# Designing a minibinder against an HxlR family transcriptional regulator

The surface this binder covered, on a bacterial HxlR family transcriptional regulator, was a long, mostly helical face mixing hydrophobic and charged side chains. The binder was a 64-residue chain with two helices joined by a loop. All structures and outcomes here were predicted by computer, and none was checked at the bench.

Target sequence: MAHDPNKPACRTISGLLQRVGDKWSVLVVHTLAHGSRRFSELRREIPSVSQRMLTLTLRNLERDGLVNRTVTPTVPPRVDYELTELGHALTVPINALSQWALDNVDAISAAQARFDAARDEPNPASFA

Starting binder: PSVSSLSEEQFASLMRILRRAHRSLRAHLRRILEPAGEEGRELLESFDEAWARVYREVRRRKRQ

The predicted pose of the binder on its target:
Amino acid sequence: MAHDPNKPACRTISGLLQRVGDKWSVLVVHTLAHGSRRFSELRREIPSVSQRMLTLTLRNLERDGLVNRTVTPTVPPRVDYELTELGHALTVPINALSQWALDNVDAISAAQARFDAARDEPNPASFA
Amino acid sequence: PSVSSLSEEQFASLMRILRRAHRSLRAHLRRILEPAGEEGRELLESFDEAWARVYREVRRRKRQ
């Protein structure tokens, strides 16, 4: 059975595809590749992420089997996040693509600027 | 963390995820690069070359 859209495996594959393309998912997986982290540590290491976005990202990664969440019942409770084995395997492509992006950051930025200028060409008088 | 420790089913799942991610990201990147003409096509080719290296590395690690 190669494919069945109603099977849990098919929905899981679609979800993981979305996570690989998601900026916050990539940054969280990259950070956790270096070891387990608490929520506050992830926020410090990804300063651009909001608390809401990080919470959603971690929940989705946990739901997709890429991250384990462990609660230690201290006061207050201690919550730690770490990559699963599948999550670690996914770091191989994420690292390579992150390196490609770093190697090409200026060209990507220039292309994004040209794209934005071409789509947002200012002509307020014509654009009611 | 090792690709070689994945079961055959997990490895097949990883490869399907990678191929779908490659296509999805490529489509997105292509839309952004469309106004850049030849420069955009060169960058997209570089992206595809990076993905080819990813496939080789993942397969190499599976065989280890």

Each mutant was made from, and compared with, the best design up to that point, which I call the parent sequence.

## The binder's first helix and N-terminal loop

The first mutant combined Leu14 to Lys, Arg20 to Met, Ser24 to Gln and Pro35 to Gln, and scored below the parent sequence. It had no reliable bound arrangement. Leu14, in the first helix, had rested on target Leu90, and Pro35, in the connecting loop, on target Phe115; the other two had no stable partners. Putting a charge against leucine may have hurt, but the four changes could not be separated.

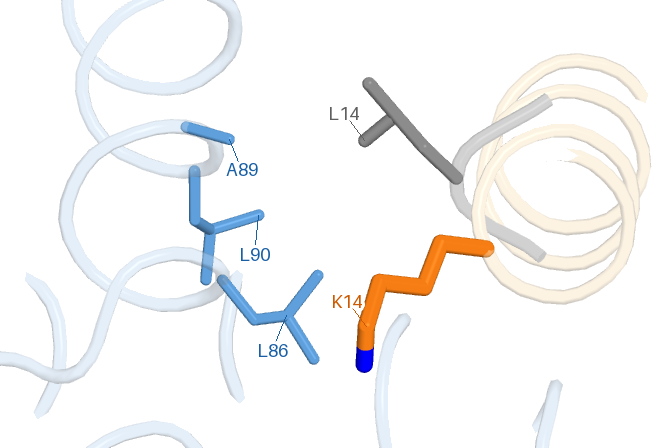
Leu14 to Lys near target Leu86, Ala89 and Leu90, with the old side chain gray, the new one orange and target residues blue. Only one of the repeated predictions is pictured each time, with dashes for its possible hydrogen bonds; the text counts only contacts that most of the models share.

Ala21 to Trp scored far above the parent sequence and was carried forward. Alanine had made no lasting contact, whereas tryptophan reached from the first helix to target Leu17, Asp22, Val26, Leu90 and Ile94, and hydrogen-bonded to Asp22. The indole probably suited this spot because it offered a broad hydrophobic surface with a polar NH on its edge. Binder Ile17 also gained contact with target Leu66.

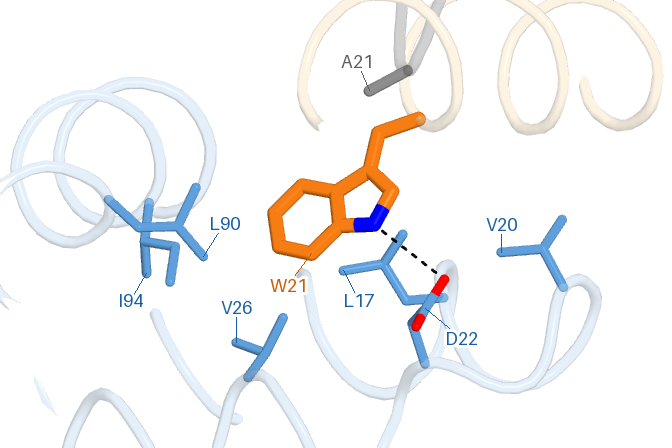
Ala21 to Trp among target Leu17, Val20, Asp22, Val26, Leu90 and Ile94.

Ser5 to Arg, in the N-terminal loop, scored about level with the parent sequence and was not kept. Serine had only grazed target Glu85, while arginine formed a salt bridge with it. Exposed charge pairs compete with water, which may explain the lack of benefit.

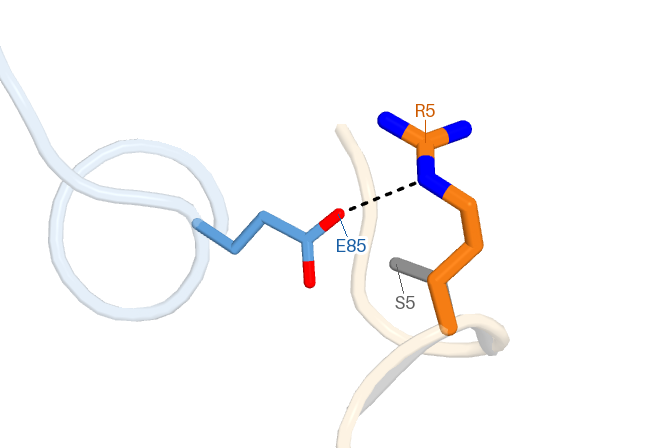
Ser5 to Arg beside target Glu85.

A mutant carrying Ser4 to Ala, Gln10 to Glu, Trp21 to Ala and Glu49 to Arg scored far below the parent sequence. The model could not place it with confidence. Of the replaced residues, only Trp21 had made substantial contact, so its removal was the likeliest cause. Glu10 may also have been repelled by target Glu85, which the glutamine had brushed.

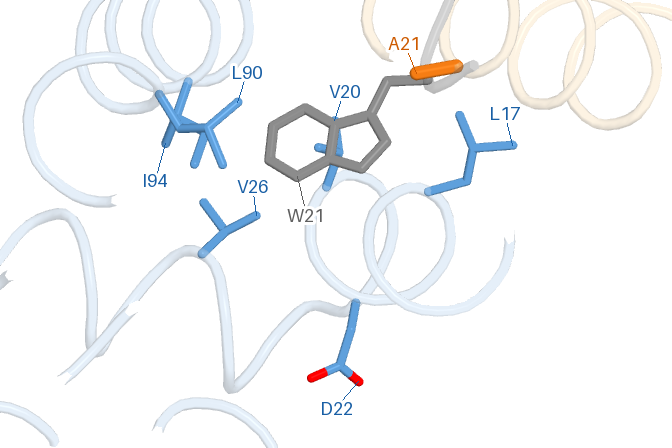
Trp21 to Ala with target Leu17, Val20, Asp22, Val26, Leu90 and Ile94.

With Ile17 to Arg, the design scored below the parent sequence. This first-helix position traded its packing on target Leu66 for salt bridges to target Asp22 and Asp64 and contact with Leu90. Binder Leu6 and Leu14 also lost touch with target Ala89. The new charge pairs apparently did not repay the lost hydrophobic fit.

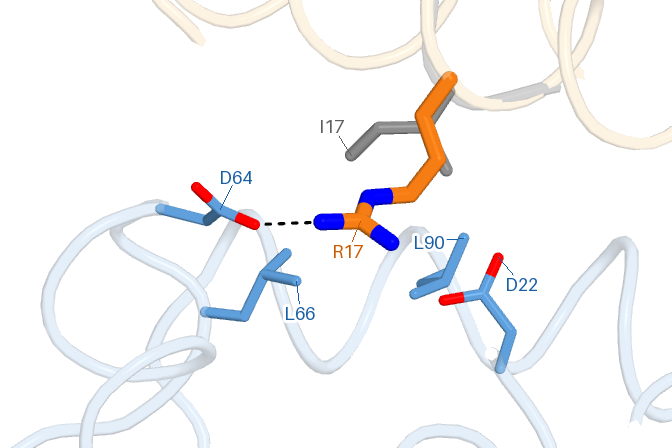
Ile17 to Arg near target Asp22, Asp64, Leu66 and Leu90.

Pro1 to Ala scored much the same as the parent sequence, which stayed in place. Proline had leaned on target His88 and alanine found no partner, suggesting that this contact at the tip of the chain mattered little.

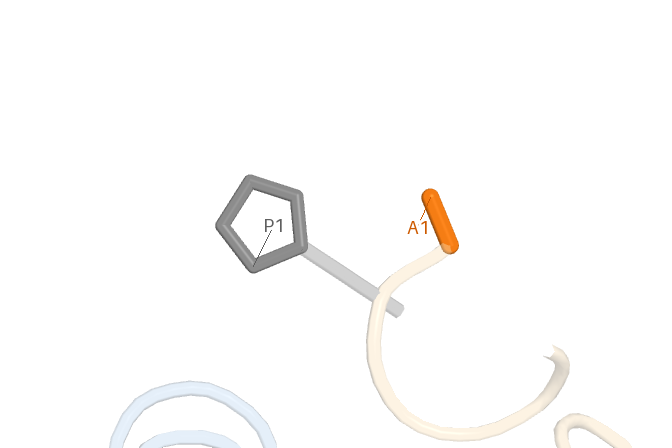
Pro1 to Ala, with the old binder laid onto the new pose and no target residue close enough to draw.

## Along the face of both helices

Arg61 to Leu, near the end of the second helix, also scored on a par with the parent sequence and was set aside. Arginine had packed against target Val92, which leucine scarcely reached. This edge of the interface seemed to ask for little.

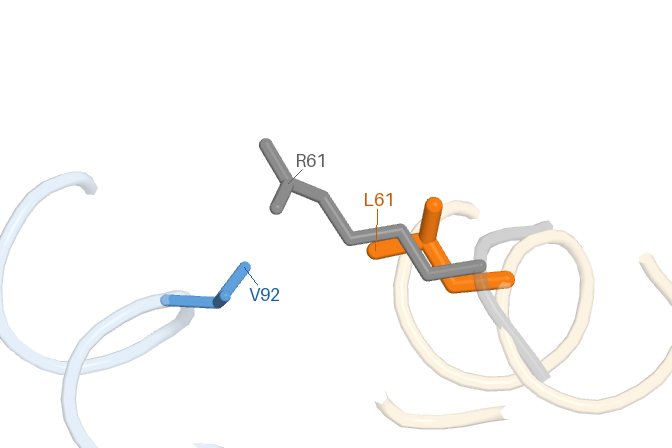
Arg61 to Leu next to target Val92.

Changing Ile17 to Thr gave a mutant that scored far below the parent sequence. Threonine lost the contact with target Leu66 and gained no other, while binder Leu25 shifted from target Leu17 to Val20. Although branched like isoleucine, threonine is shorter and polar. Together with the arginine result, this suggested a need for a sizeable hydrophobic side chain.

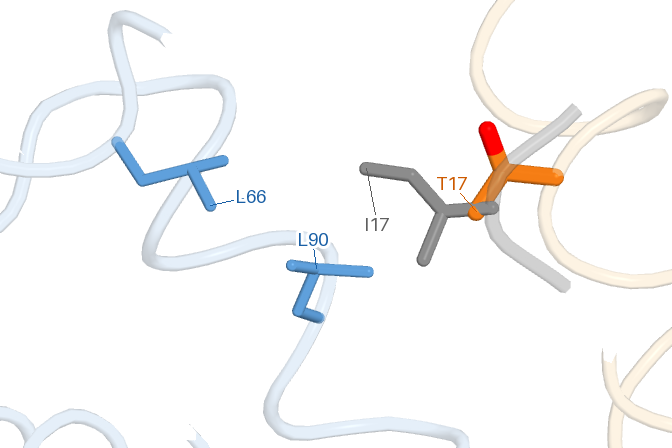
Ile17 to Thr near target Leu66 and Leu90.

Pro1 to Ser, Val3 to Met, Leu14 to Glu and Val54 to Ala together scored far below the parent sequence. No dependable pose emerged. Leu14 had lain across target Leu86, Ala89 and Leu90, and Val54, in the second helix, across target Pro93 and Leu97. Pro1 and Val3 had touched target His88 and Ala89, respectively. Either a buried carboxylate at 14 or a gap at 54 could have contributed.

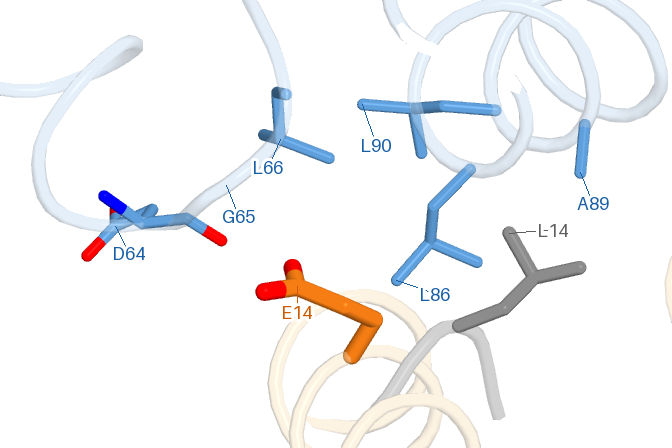
Leu14 to Glu with target Asp64, Leu66, Leu86, Ala89 and Leu90.

The mutant with Phe47 to Gln scored far below the parent sequence. Both side chains packed on target Trp100 from the second helix, so the contact alone did not explain the drop. A polar amide was probably a poor substitute for a nonpolar surface against the indole, and contacts along the binder's first helix shifted too.

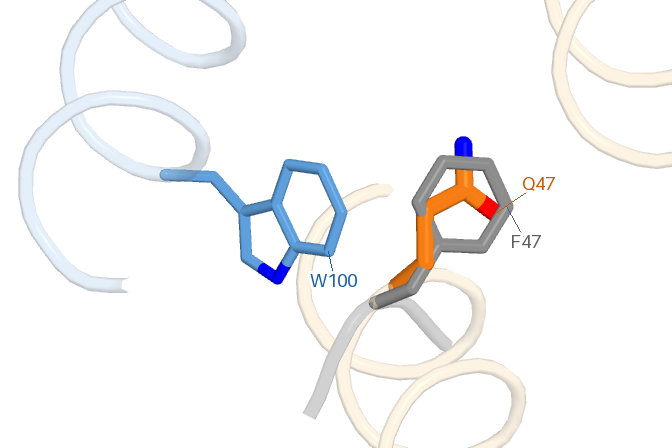
Phe47 to Gln against target Trp100.

Ile32 to Thr, late in the first helix, scored below the parent sequence. Threonine retained the contact with target Phe115 and even added Gln112. I suspect that the smaller, polar side chain covered the aromatic ring less well.

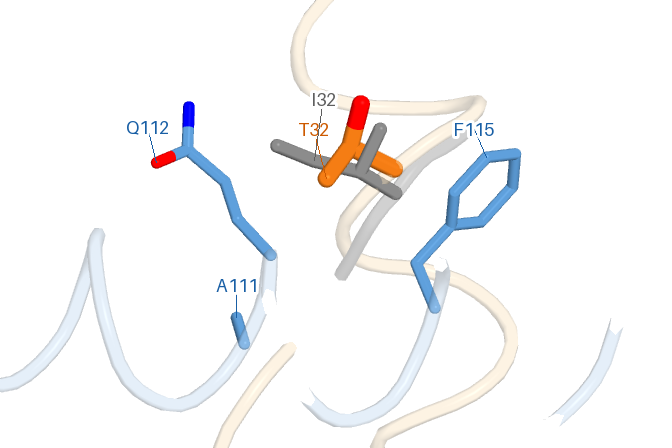
Ile32 to Thr near target Ala111, Gln112 and Phe115.

At the same position, Ile32 to Leu scored roughly even with the parent sequence, so isoleucine stayed. Leucine touched target Ala111 and Gln112 as well as Phe115. Hydrophobic bulk appeared to matter more than branching or additional neighbors.

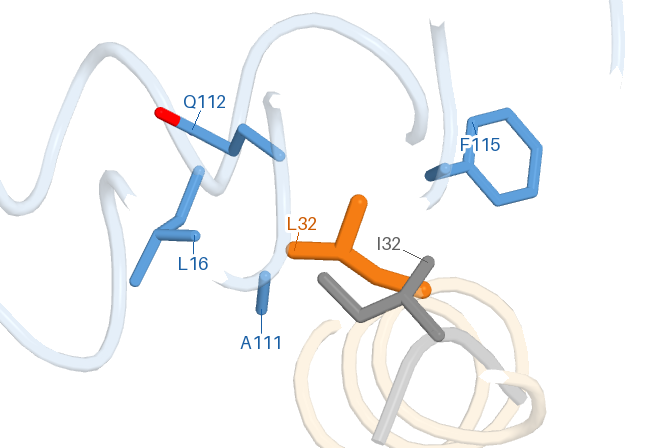
Ile32 to Leu with target Leu16, Ala111, Gln112 and Phe115.

Leu14 to Gln, on its own, scored far below the parent sequence. The packing on target Leu86, Ala89 and Leu90 gave way to a complex that could not be modelled with confidence. Since even an uncharged polar residue did this, the patch probably required a hydrophobic partner, consistent with the mutants containing lysine or glutamate here.

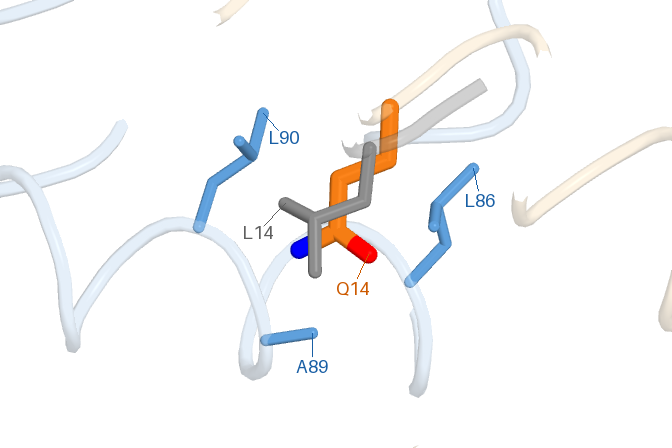
Leu14 to Gln near target Leu86, Ala89 and Leu90.

Combining Leu6 to Asp, Leu25 to Ile, Ala50 to Leu and Glu57 to Ala scored about the same as the parent sequence, and none was retained. Asp6 gave up the loop's packing on target Glu85, Leu86 and Ala89. Ile25 kept target Leu16 and Leu17, and Ala57 lost a faint touch on target Val92. In the second helix, Leu50 added target Ala96 and Leu97 to the existing contact with Trp100. Gains and losses may have cancelled, or each may have been small.

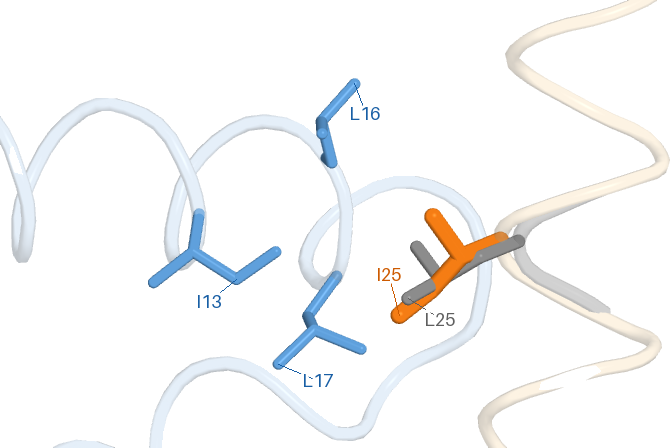
Leu25 to Ile beside target Ile13, Leu16 and Leu17.

## Around target Val20 and Trp100

Ser24 to Pro scored above the parent sequence and replaced it. Both residues packed on target Val20, so the contacts offered no explanation. Proline's nonpolar ring might have suited valine better, or bent the first helix favorably. Because proline usually destabilizes the middle of a helix, I would not generalize from this.

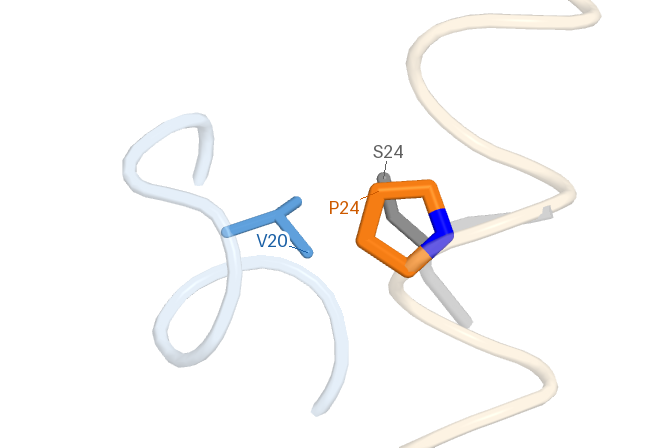
Ser24 to Pro beside target Val20.

Next came Ser5 to Arg, Leu25 to Met, Phe47 to Met and Arg61 to Glu, which together scored above the parent sequence and were all carried forward. Arg5 turned a hydrogen bond with target Glu85 into a salt bridge, and Glu61 let go of target Val92. Position 25 moved from target Leu16 to Trp100, where Met47 preserved the old phenylalanine's contact. Flexible, nonpolar methionines may have fitted well around the indole. No single change could be credited, and Arg5 alone had earlier made no difference.

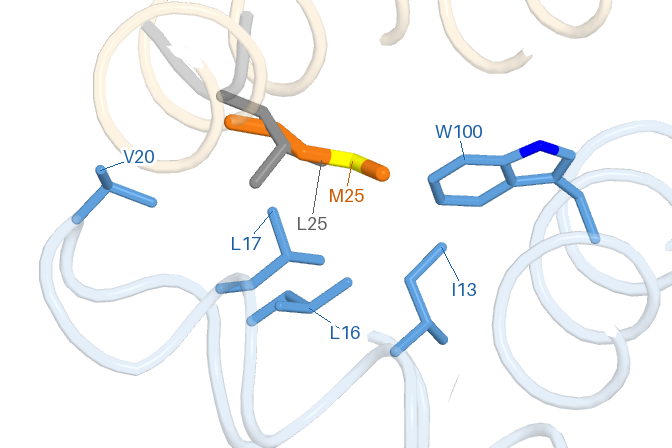
Leu25 to Met among target Ile13, Leu16, Leu17, Val20 and Trp100.

The combination of Leu29 to Met, Arg31 to Asp, Ile32 to Gln and Leu43 to Phe scored below the parent sequence. In the first helix, Met29 kept target Leu16 but lost Trp100 and Ile108. Asp31 avoided the arginine's close approach to target Arg119 but gave up packing on Phe115, while Gln32 held target Phe115 and lost Gln112. In the second helix, Phe43 added target Trp100 to Asn104, Ala107 and Ile108. Poorer hydrophobic coverage by the first helix was a plausible cause, though not an isolated one.

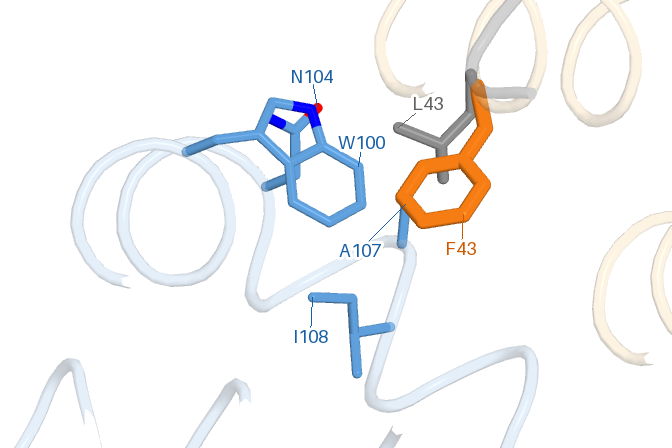
Leu43 to Phe with target Trp100, Asn104, Ala107 and Ile108.

Ser46 to Tyr, in the second helix, scored far below the parent sequence. Serine had hydrogen-bonded to target Trp100, whereas tyrosine only skimmed Trp100 and Asn104, and binder Leu29 lost its contact with that tryptophan. The large ring probably could not put its hydroxyl where serine's had been.

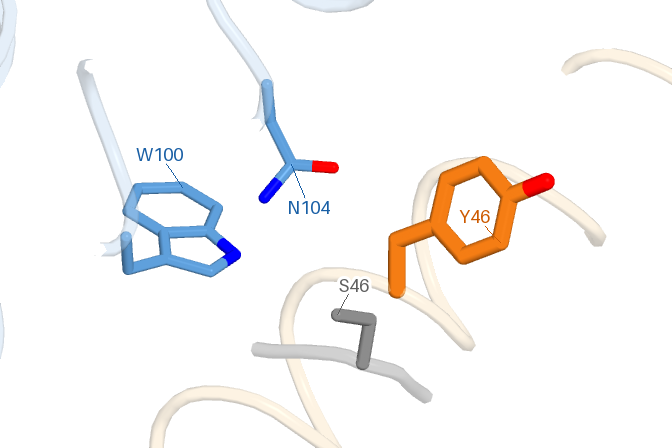
Ser46 to Tyr near target Trp100 and Asn104.

For Met47 to Leu, the mutant scored close to the parent sequence, and methionine was retained. Leucine still packed on target Trp100, although binder Met25 no longer did. Phenylalanine, methionine and leucine had all been accommodated here, unlike glutamine, pointing to a general preference for hydrophobic side chains.

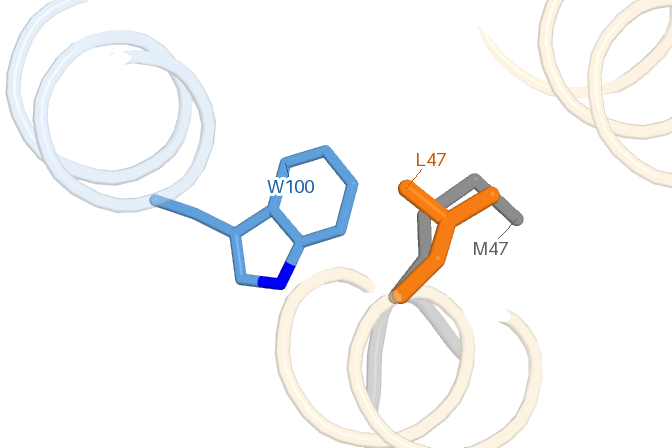
Met47 to Leu against target Trp100.

## The interface as a whole

The best design carried Ser5 to Arg, Ala21 to Trp, Ser24 to Pro, Leu25 to Met, Phe47 to Met and Arg61 to Glu. It scored far above the starting binder and had a confidently predicted interface.

Final binder: PSVSRLSEEQFASLMRILRRWHRPMRAHLRRILEPAGEEGRELLESMDEAWARVYREVRREKRQ

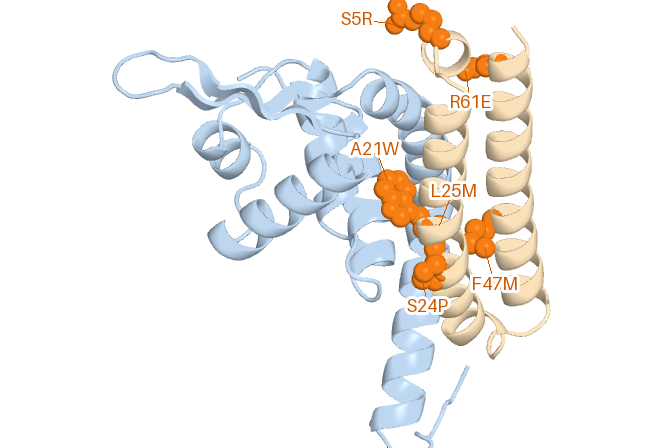
The whole final complex, with the target pale blue, the binder pale orange and side chains that differ from the start as orange spheres.

The predictions favored a hydrophobic core built around binder Trp21, packed among target Leu17, Val26, Leu90 and Ile94 and hydrogen-bonded to Asp22. Beside it, they favored Leu14 against target Leu86 and Leu90, and Ile17 against target Leu66. Farther along, target Trp100 preferred a hydrophobic residue at binder position 47 and the small, hydrogen-bonding serine at 46, while target Phe115 preferred isoleucine or leucine at 32. Proline was favored over serine at 24, for uncertain reasons, and binder positions 1, 5 and 61 were tolerant.

What the predictions argued against was a polar side chain at binder position 14, 17, 32 or 47, tyrosine at 46, and giving up hydrophobic packing in exchange for salt bridges.